Target, a transposase from Acetobacteraceae (possibly one domain of it): MGHNYAKPLTSGQKMERLLGRIPPSWHVVMERLAGDAMWRALAHAPGQNGAWSDPHPDPADALEDSWRRNRTVAV

Starting antibody Fv: VH: QVQLVQSGAEVKKPGASVKVSCKAFGYTFTSYYLHWVRQAPGQGLEWVGWIRPSSGYTWYAQKFQGRVTMTRDTSISTAYMELSRLRSDDTAVYYCARELAADVGIYAMGYWGQGTMVTVSS VL: DIQMTQSPSSVSASVGDRVTIACRASQSVKKELNWYQQRPGKAPQLLIYAASDLHSGVPSRFSGSGSGTDFTLTINSLQPEDFATYYCQQDFLIPSTFGGGTKLEIK

Structure prediction before any mutation:
């Protein structure tokens, strides 16, 4: 039986998976935006610039967004 | 039930541009990344890039940087890929593909459009 | 960029045979390795993701294994409908990259 795609992850489960996948050498910054309900994230390898995420209501989604944009190197 | 339906075949001259569409059915269009992949006749698969439909943000393979533009219209659940300054070696079938799940770390392309043949010839 | 090398480039086998296709990455992709089947004239179809997980509806005669740089797709008890080209793909880093393909001919 394959992966169950109908079962969404909680925000905490997403964050846990992301932190397990992002290399520990990477810099991670989470920013809460003015107006309260939004987050931006920046995850990037040392010595590289990186792209910030779009604003997201869920901080885990912000982190995944930035990680997807910046995962061009393993370290 | 997930279905991606692409626009029809195109014949273009070198130097022209082509814009391929990919209309999504059976799922929430803005919840999943879409990828574009091409395949020259008799050749393998080549990744072109992805678009995040909710924001319109894109990432292009270096080979296509400066010639490709990926866009979307969320009101009609449709993604587009435009390739400019066409050359004969851009002749290929162009596919759109949706990721399998909206889950962290599952980025495999689970659902594919039927492909759009783009032929570039003098 | 991560280069993906498939071997063999083609293979001819009989119905009922066990076929093994190899894929090697130029650097570790951990388990972020997918396999696709492409029948002539058709779009690719996902077979296996995350190195070893079968996509919904894929027959159990297909299996995947490996991690890091060396991966294998195995077809147990080859069937006539398995005539196709098979591609591996890493989705660990962008740009995502595919192997060159393995054409399976059934005799």
């Amino acid at each position: 039986m394959g992966h169950n795609y109908a079962k969404p992850l909680t925000s905490g489960q997403k964050m846990e998976r992301l932190l397990g996948r992002i290399p520990p050498s990477w810099h991670v910054v989470m920013e809460r935006l003015a107006g309260d309900a939004m987050w931006r994230a920046l995850a990037h390898a040392p010595g590289q610039n990186g792209a910030w995420s779009d604003p997201h209501p869920d901080p885990a989604d912000a982190l995944e967004d930035s990680w997807r944009r910046n995962r061009t190197v393993a370290v | 039930q997930v279905q991606l339906v692409q626009s029809g075949a195109e014949v273009k001259k070198p130097g022209a541009s082509v814009k391929v569409s990919c209309k999504a059915f059976g799922y929430t269009f803005t919840s999943y990344y879409l990828h574009w992949v091409r395949q020259a006749p008799g050749q393998g698969l080549e990744w072109v890039g992805w678009i995040r439909p909710s924001s319109g943000y894109t990432w292009y393979a270096q080979k296509f940087q400066g010639r490709v533009t990926m866009t979307r219209d969320t009101s009609i659940s449709t993604a587009y890929m435009e390739l400019s300054r066409l050359r004969s070696d851009d002749t290929a079938v162009y596919y759109c593909a949706r990721e399998l799940a909206a889950d962290v770390g599952i980025y495999a392309m689970g659902y594919w459009g039927q492909g759009t043949m783009v032929t570039v010839s003098s | 960029d991560i280069q993906m090398t498939q071997s063999p480039s083609s293979v001819s086998a009989s119905v009922g045979d066990r076929v093994t296709i190899a894929c090697r990455a130029s650097q570790s992709v951990k388990k972020e390795l997918n396999w696709y089947q492409q029948r002539p004239g058709k779009a690719p179809q996902l077979l296996i993701y995350a190195a070893s997980d079968l996509h919904s509806g894929v027959p159990s005669r297909f299996s995947g294994s490996g991690s890091g740089t060396d991966f294998t797709l195995t077809i147990n008890s080859l069937q006539p409908e398995d005539f196709a080209t098979y591609y591996c793909q890493q989705d660990f880093l962008i740009p995502s990259t595919f192997g060159g393909g393995t054409k399976l001919e059934i005799k």

The site centres on a target helix carrying E64, R68 and R69, and the following loop, R71 to V73. VH meets the helix with aromatic side chains and a salt bridge from VH E99 to target R68, while CDR-L3 follows the loop. Nearby, VL E32 pairs with target R21, and CDR-H3 reaches target Y5 and L9.

Antibody residues are marked VH or VL and numbered sequentially along each chain. Each step mutates the parent, the best design so far. Every structure and binding outcome here is a computational prediction, not a measurement.

## Step 1: VL K30E

With VL K30E in CDR-L1, predicted binding is reduced. The lysine only grazes target R21, and a glutamate might seem a natural partner for that arginine. However, the variant cannot be placed reliably on the target, so its contacts offer no explanation. The parent stays.

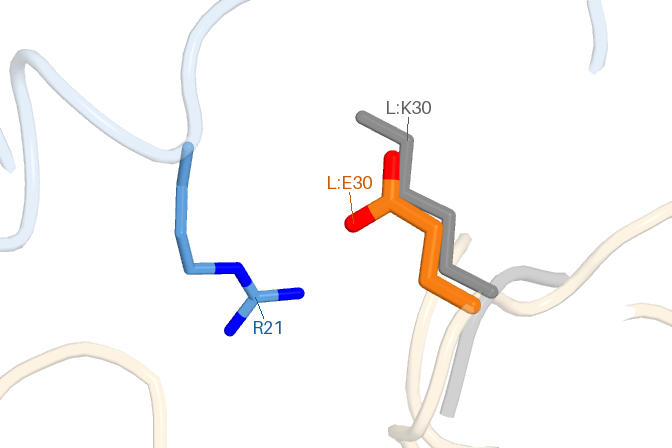
VL K30E, with the old side chain in gray, the new one in orange and target R21 in blue. Only one of the repeated predictions is pictured each time, with dashes for its possible hydrogen bonds; the description keeps to bonds found in a majority of the models.

## Step 2: VH R52A and E99D

Combining VH R52A in CDR-H2 with VH E99D in CDR-H3 is expected to give a weaker binder. VH R52 makes only marginal contact, but VH E99 forms the salt bridge to target R68. The shorter aspartate may struggle to reach, although the pose is uncertain and either mutation could be responsible. Neither is kept.

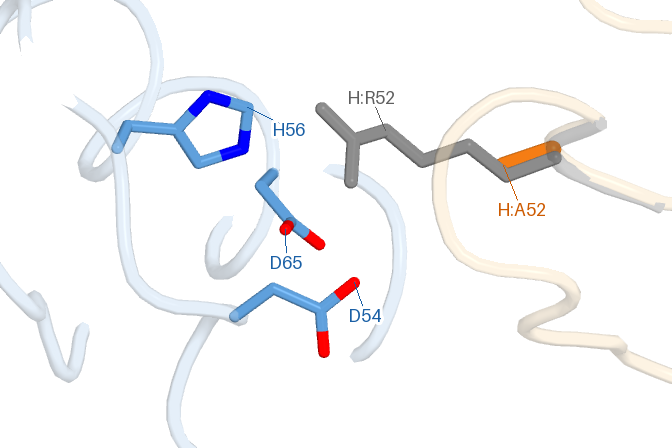
VH R52A, laid onto the parent's pose, near target D54, H56 and D65.

## Step 3: VH Y57W and L100I

VH Y57W in CDR-H2 and VH L100I in CDR-H3 together reduce predicted binding and are dropped. In the parent, VH Y57 rests against target R69 and VH L100 against target Y5. Both mutations preserve chemical class but alter shape, which may disturb the fit; no dependable pose is available to check this.

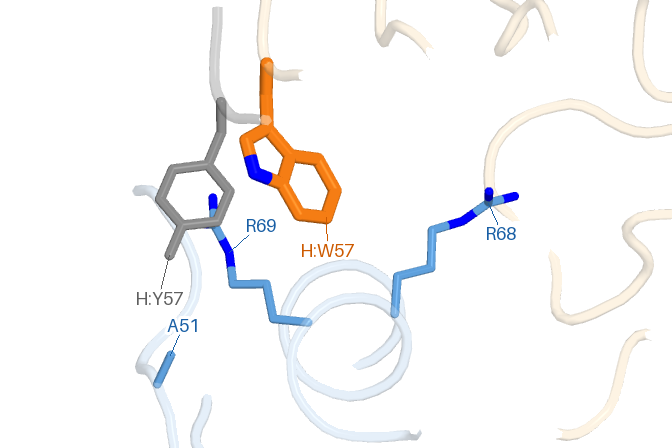
VH Y57W beside target A51, R68 and R69.

## Step 4: VH S55M and D103S

The variant with VH S55M in CDR-H2 and VH D103S in CDR-H3 is expected to be a weaker binder. The original serine brushes target D54 and R69, and the aspartate lies against target L9. Hydrophobic bulk among charges could be costly, as could losing the acid, but the new contacts are unresolved. The parent stands.

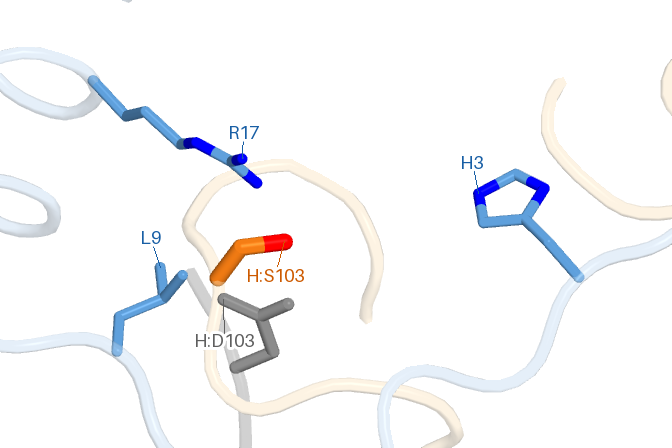
VH D103S with target H3, L9 and R17.

## Step 5: VH Y107L and VL K30G

Predicted binding falls when VH Y107L in CDR-H3 accompanies VL K30G, so both are discarded. VH Y107 hydrogen-bonds to target E64 and packs against target R68 and R71. Leucine has neither hydroxyl nor ring, a plausible cost. The pose is unreliable, though, and glycine might also loosen CDR-L1.

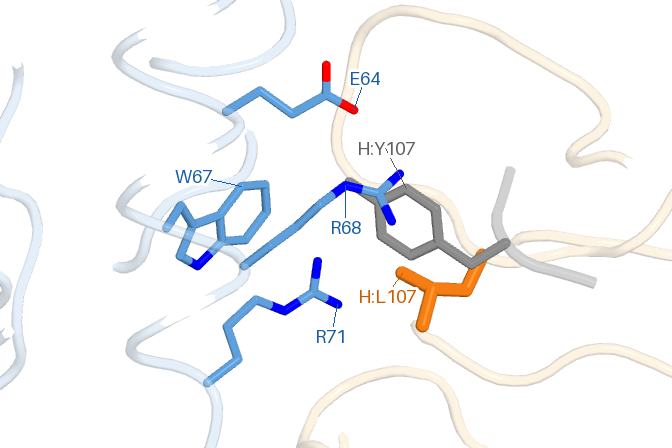
VH Y107L among target E64, W67, R68 and R71.

## Step 6: VH Y33F and VL D91G

VH Y33F in CDR-H1 plus VL D91G in CDR-L3 greatly reduces predicted binding. In the parent, VH Y33 leans on target R68, and the VL D91 backbone hydrogen-bonds to target R71. The variant has no well-defined pose; the missing hydroxyl, a more flexible loop or the lost charge could each contribute. Neither mutation continues.

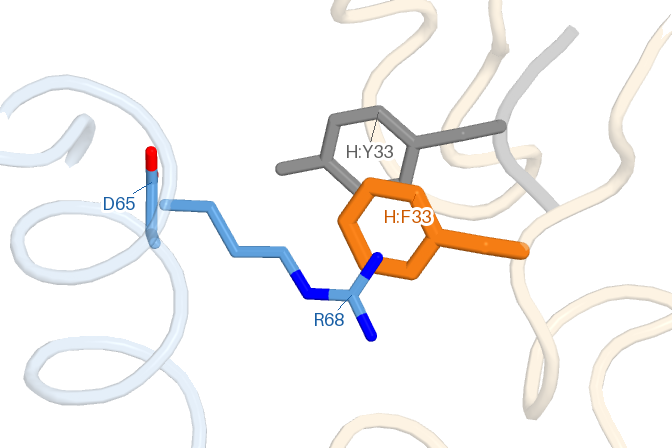
VH Y33F near target D65 and R68.

## Step 7: VH R52Y

VH R52Y alone improves predicted binding and gives the new parent. The arginine scarcely reaches target H56 and D65, and the tyrosine has no consistent partner, so local contacts do not explain the gain.

The effect may be indirect. VL K30 now hydrogen-bonds to the backbone of target R21, while VL F92 packs against target W67 and VL L93 against target R71, suggesting that the Fv settles a little differently.

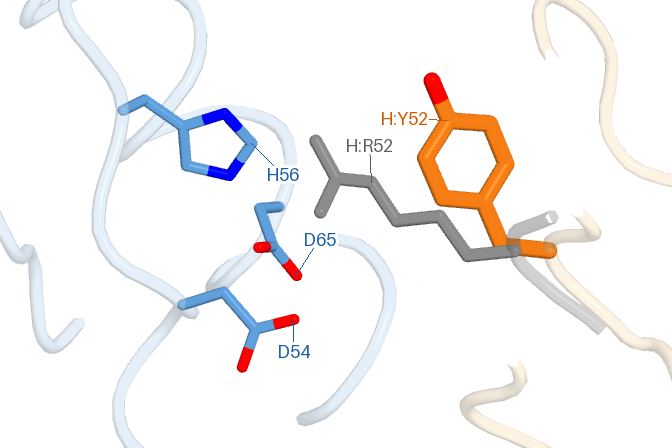
VH R52Y with target D54, H56 and D65.

## Step 8: VH Y33V

VH Y33V is expected to make a much weaker binder and is not kept. A short, branched side chain replaces the ring lying against target R68, and no trustworthy pose emerges. This single mutation isolates the position's importance, probably because arginine packs well on a broad aromatic face.

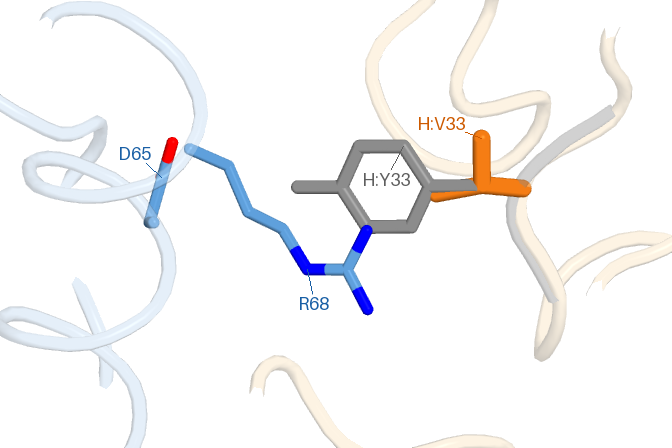
VH Y33V, superposed on the parent's pose, near target D65 and R68.

## Step 9: VH W59H and Y107Q

With VH W59H in CDR-H2 and VH Y107Q, predicted binding is sharply reduced. The parent's VH W59 touches target T72 and hydrogen-bonds to the backbone of target R69; its VH Y107 hydrogen-bonds to target R21, E64 and W67. The smaller replacements may lack the reach and packing surface, though their placement is uncertain. Both are dropped.

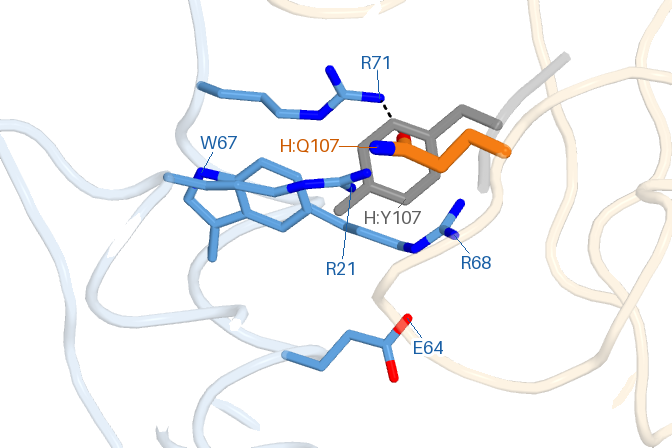
VH Y107Q amid target R21, E64, W67, R68 and R71.

## Step 10: VH Y57R

The single mutation VH Y57R reduces predicted binding. Like the tyrosine, the arginine packs against target R69, and it adds a salt bridge to target D54. It also brings positive charge close to target R69. That repulsion, or the loss of the ring, seems to outweigh the new bridge, and the tyrosine stays.

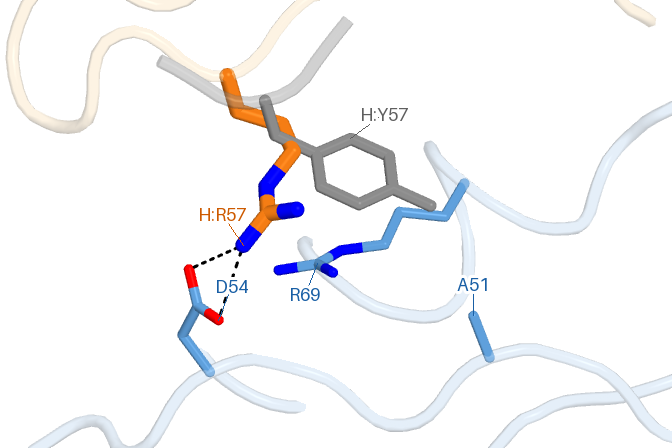
VH Y57R with target A51, D54 and R69.

## Step 11: VH Y52K and VL L93F

VH Y52K together with VL L93F in CDR-L3 is expected to give a stronger binder, and both carry forward. Where tyrosine had no stable contact, VH K52 forms salt bridges with target D54 and D65 and a hydrogen bond with target H56. These plausibly offset its closeness to target R69.

VL F93 packs only against target V73, whereas the leucine also met target R71 and T72. Elsewhere, VH S55 gains a hydrogen bond to target D54, and VL I2 reaches target V73. The two mutations' contributions cannot be separated.

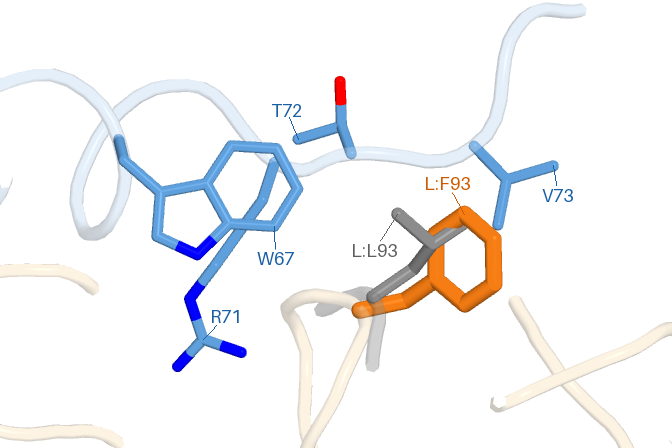
VL L93F beside target W67, R71, T72 and V73.

## Step 12: VH Y57G and VL E32F

Predicted binding drops steeply with VH Y57G and the CDR-L1 mutation VL E32F. Glycine gives up most of the contact with target R69, and phenylalanine still touches target R21 but cannot form the salt bridge. VH K52 also loses its bridges to target D54 and D65, so the damage appears to spread beyond the mutated positions. The parent is retained.

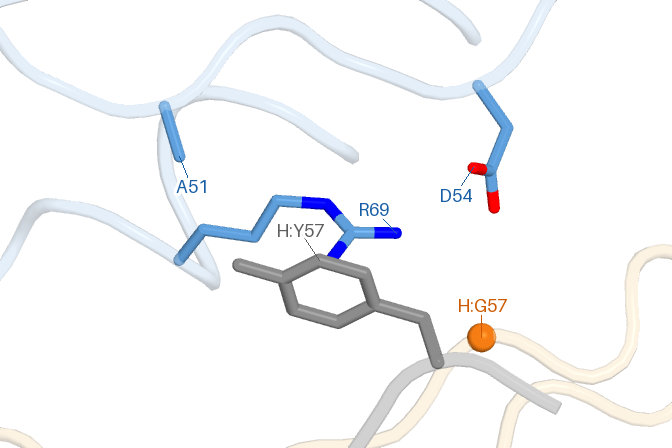
VH Y57G near target A51, D54 and R69.

## Step 13: VL F92Y and S96E

VL F92Y and VL S96E, both in CDR-L3, improve predicted binding and enter the parent. VL Y92 keeps the contacts with target W67 and R71, and now packs against target R21 and hydrogen-bonds to its backbone. VL E96 forms a salt bridge with target R71, where serine had no lasting contact.

Either addition could explain the gain. It comes even though VH V104 loses packing against target K14, L18 and E64, and VH D103 approaches the like-charged target D61.

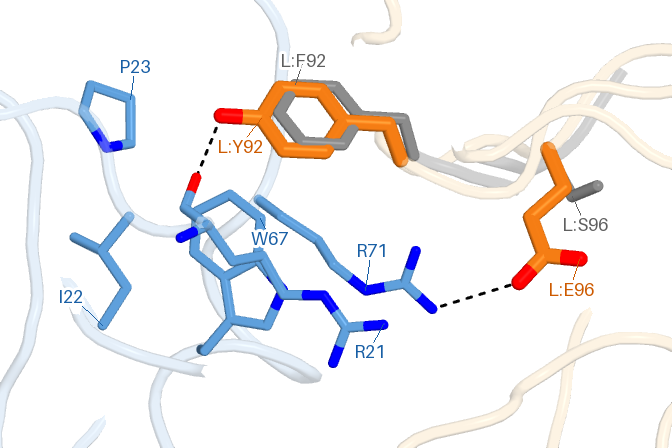
VL F92Y and VL S96E with target R21, I22, P23, W67 and R71.

## Step 14: VH Y33W and V104M

A weaker binder is expected from VH Y33W with the CDR-H3 mutation VH V104M. Tryptophan still meets target R68 and methionine target L9, but the valine's backbone hydrogen bond to target R17 disappears. VH W50 and VH W59 each lose a contact with target R69, and VH L100 leaves target Y5. The added bulk may displace neighbours, and neither mutation is kept.

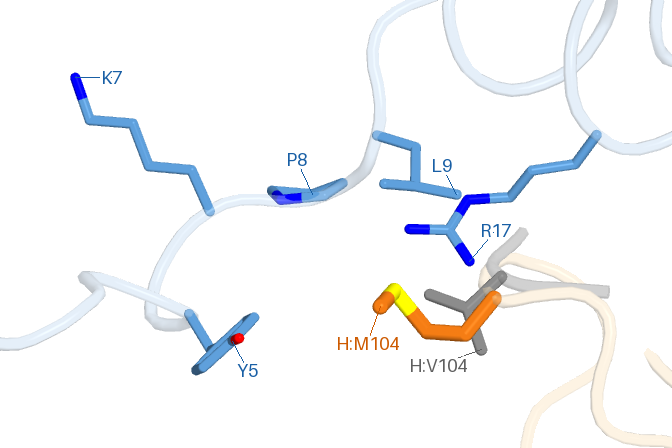
VH V104M near target Y5, K7, P8, L9 and R17.

## Step 15: VH Y107W and VL F93W

Introducing VH Y107W and VL F93W greatly reduces predicted binding, so the parent remains. Both tryptophans keep their predecessors' packing partners. VH W107 still hydrogen-bonds to target E64 but no longer to target R21, and VL I94 loses contact with target R69. These modest changes do not fully explain so large a drop; crowding is one possibility.

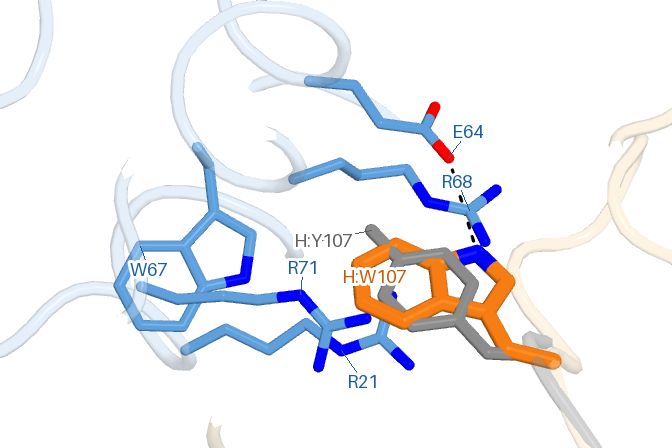
VH Y107W among target R21, E64, W67, R68 and R71.

## What the predictions favor

The best design comes from step 13 and differs from the start by VH R52K and VL F92Y, L93F and S96E. Its interface is modelled with confidence, and it is expected to be a much stronger binder than the start.

Final sequence: VH: QVQLVQSGAEVKKPGASVKVSCKAFGYTFTSYYLHWVRQAPGQGLEWVGWIKPSSGYTWYAQKFQGRVTMTRDTSISTAYMELSRLRSDDTAVYYCARELAADVGIYAMGYWGQGTMVTVSS VL: DIQMTQSPSSVSASVGDRVTIACRASQSVKKELNWYQQRPGKAPQLLIYAASDLHSGVPSRFSGSGSGTDFTLTINSLQPEDFATYYCQQDYFIPETFGGGTKLEIK

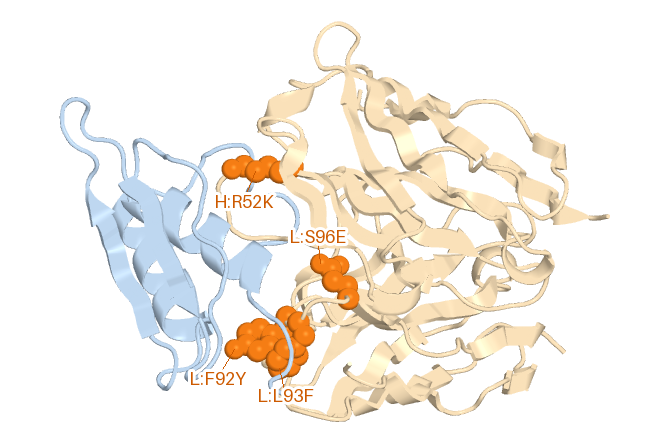
The final complex, with the target in pale blue, the binder in pale orange and side chains that differ from the start as orange spheres.

The predictions favor meeting this target's arginines with both rings and acids. Target R68 takes VH Y33, VH W50 and VH E99; target R71 takes VH Y107 and VL E96; target R21 takes VH Y107, VL Y92 and VL E32. Target R69 is covered by the rings of VH W50, Y57 and W59.

The favored design also offers a lysine at VH 52 to target D54 and D65, and a phenylalanine at VL 93 to target T72 and V73. Backbone hydrogen bonds from VL 91, 92 and 94 hold target R71.

The clearest things to avoid are a small aliphatic residue at VH 33 and arginine at VH 57. Paired mutations argue, less directly, against replacing VH Y107 or the salt-bridging glutamates, putting glycine at contact positions, and enlarging existing rings to tryptophan.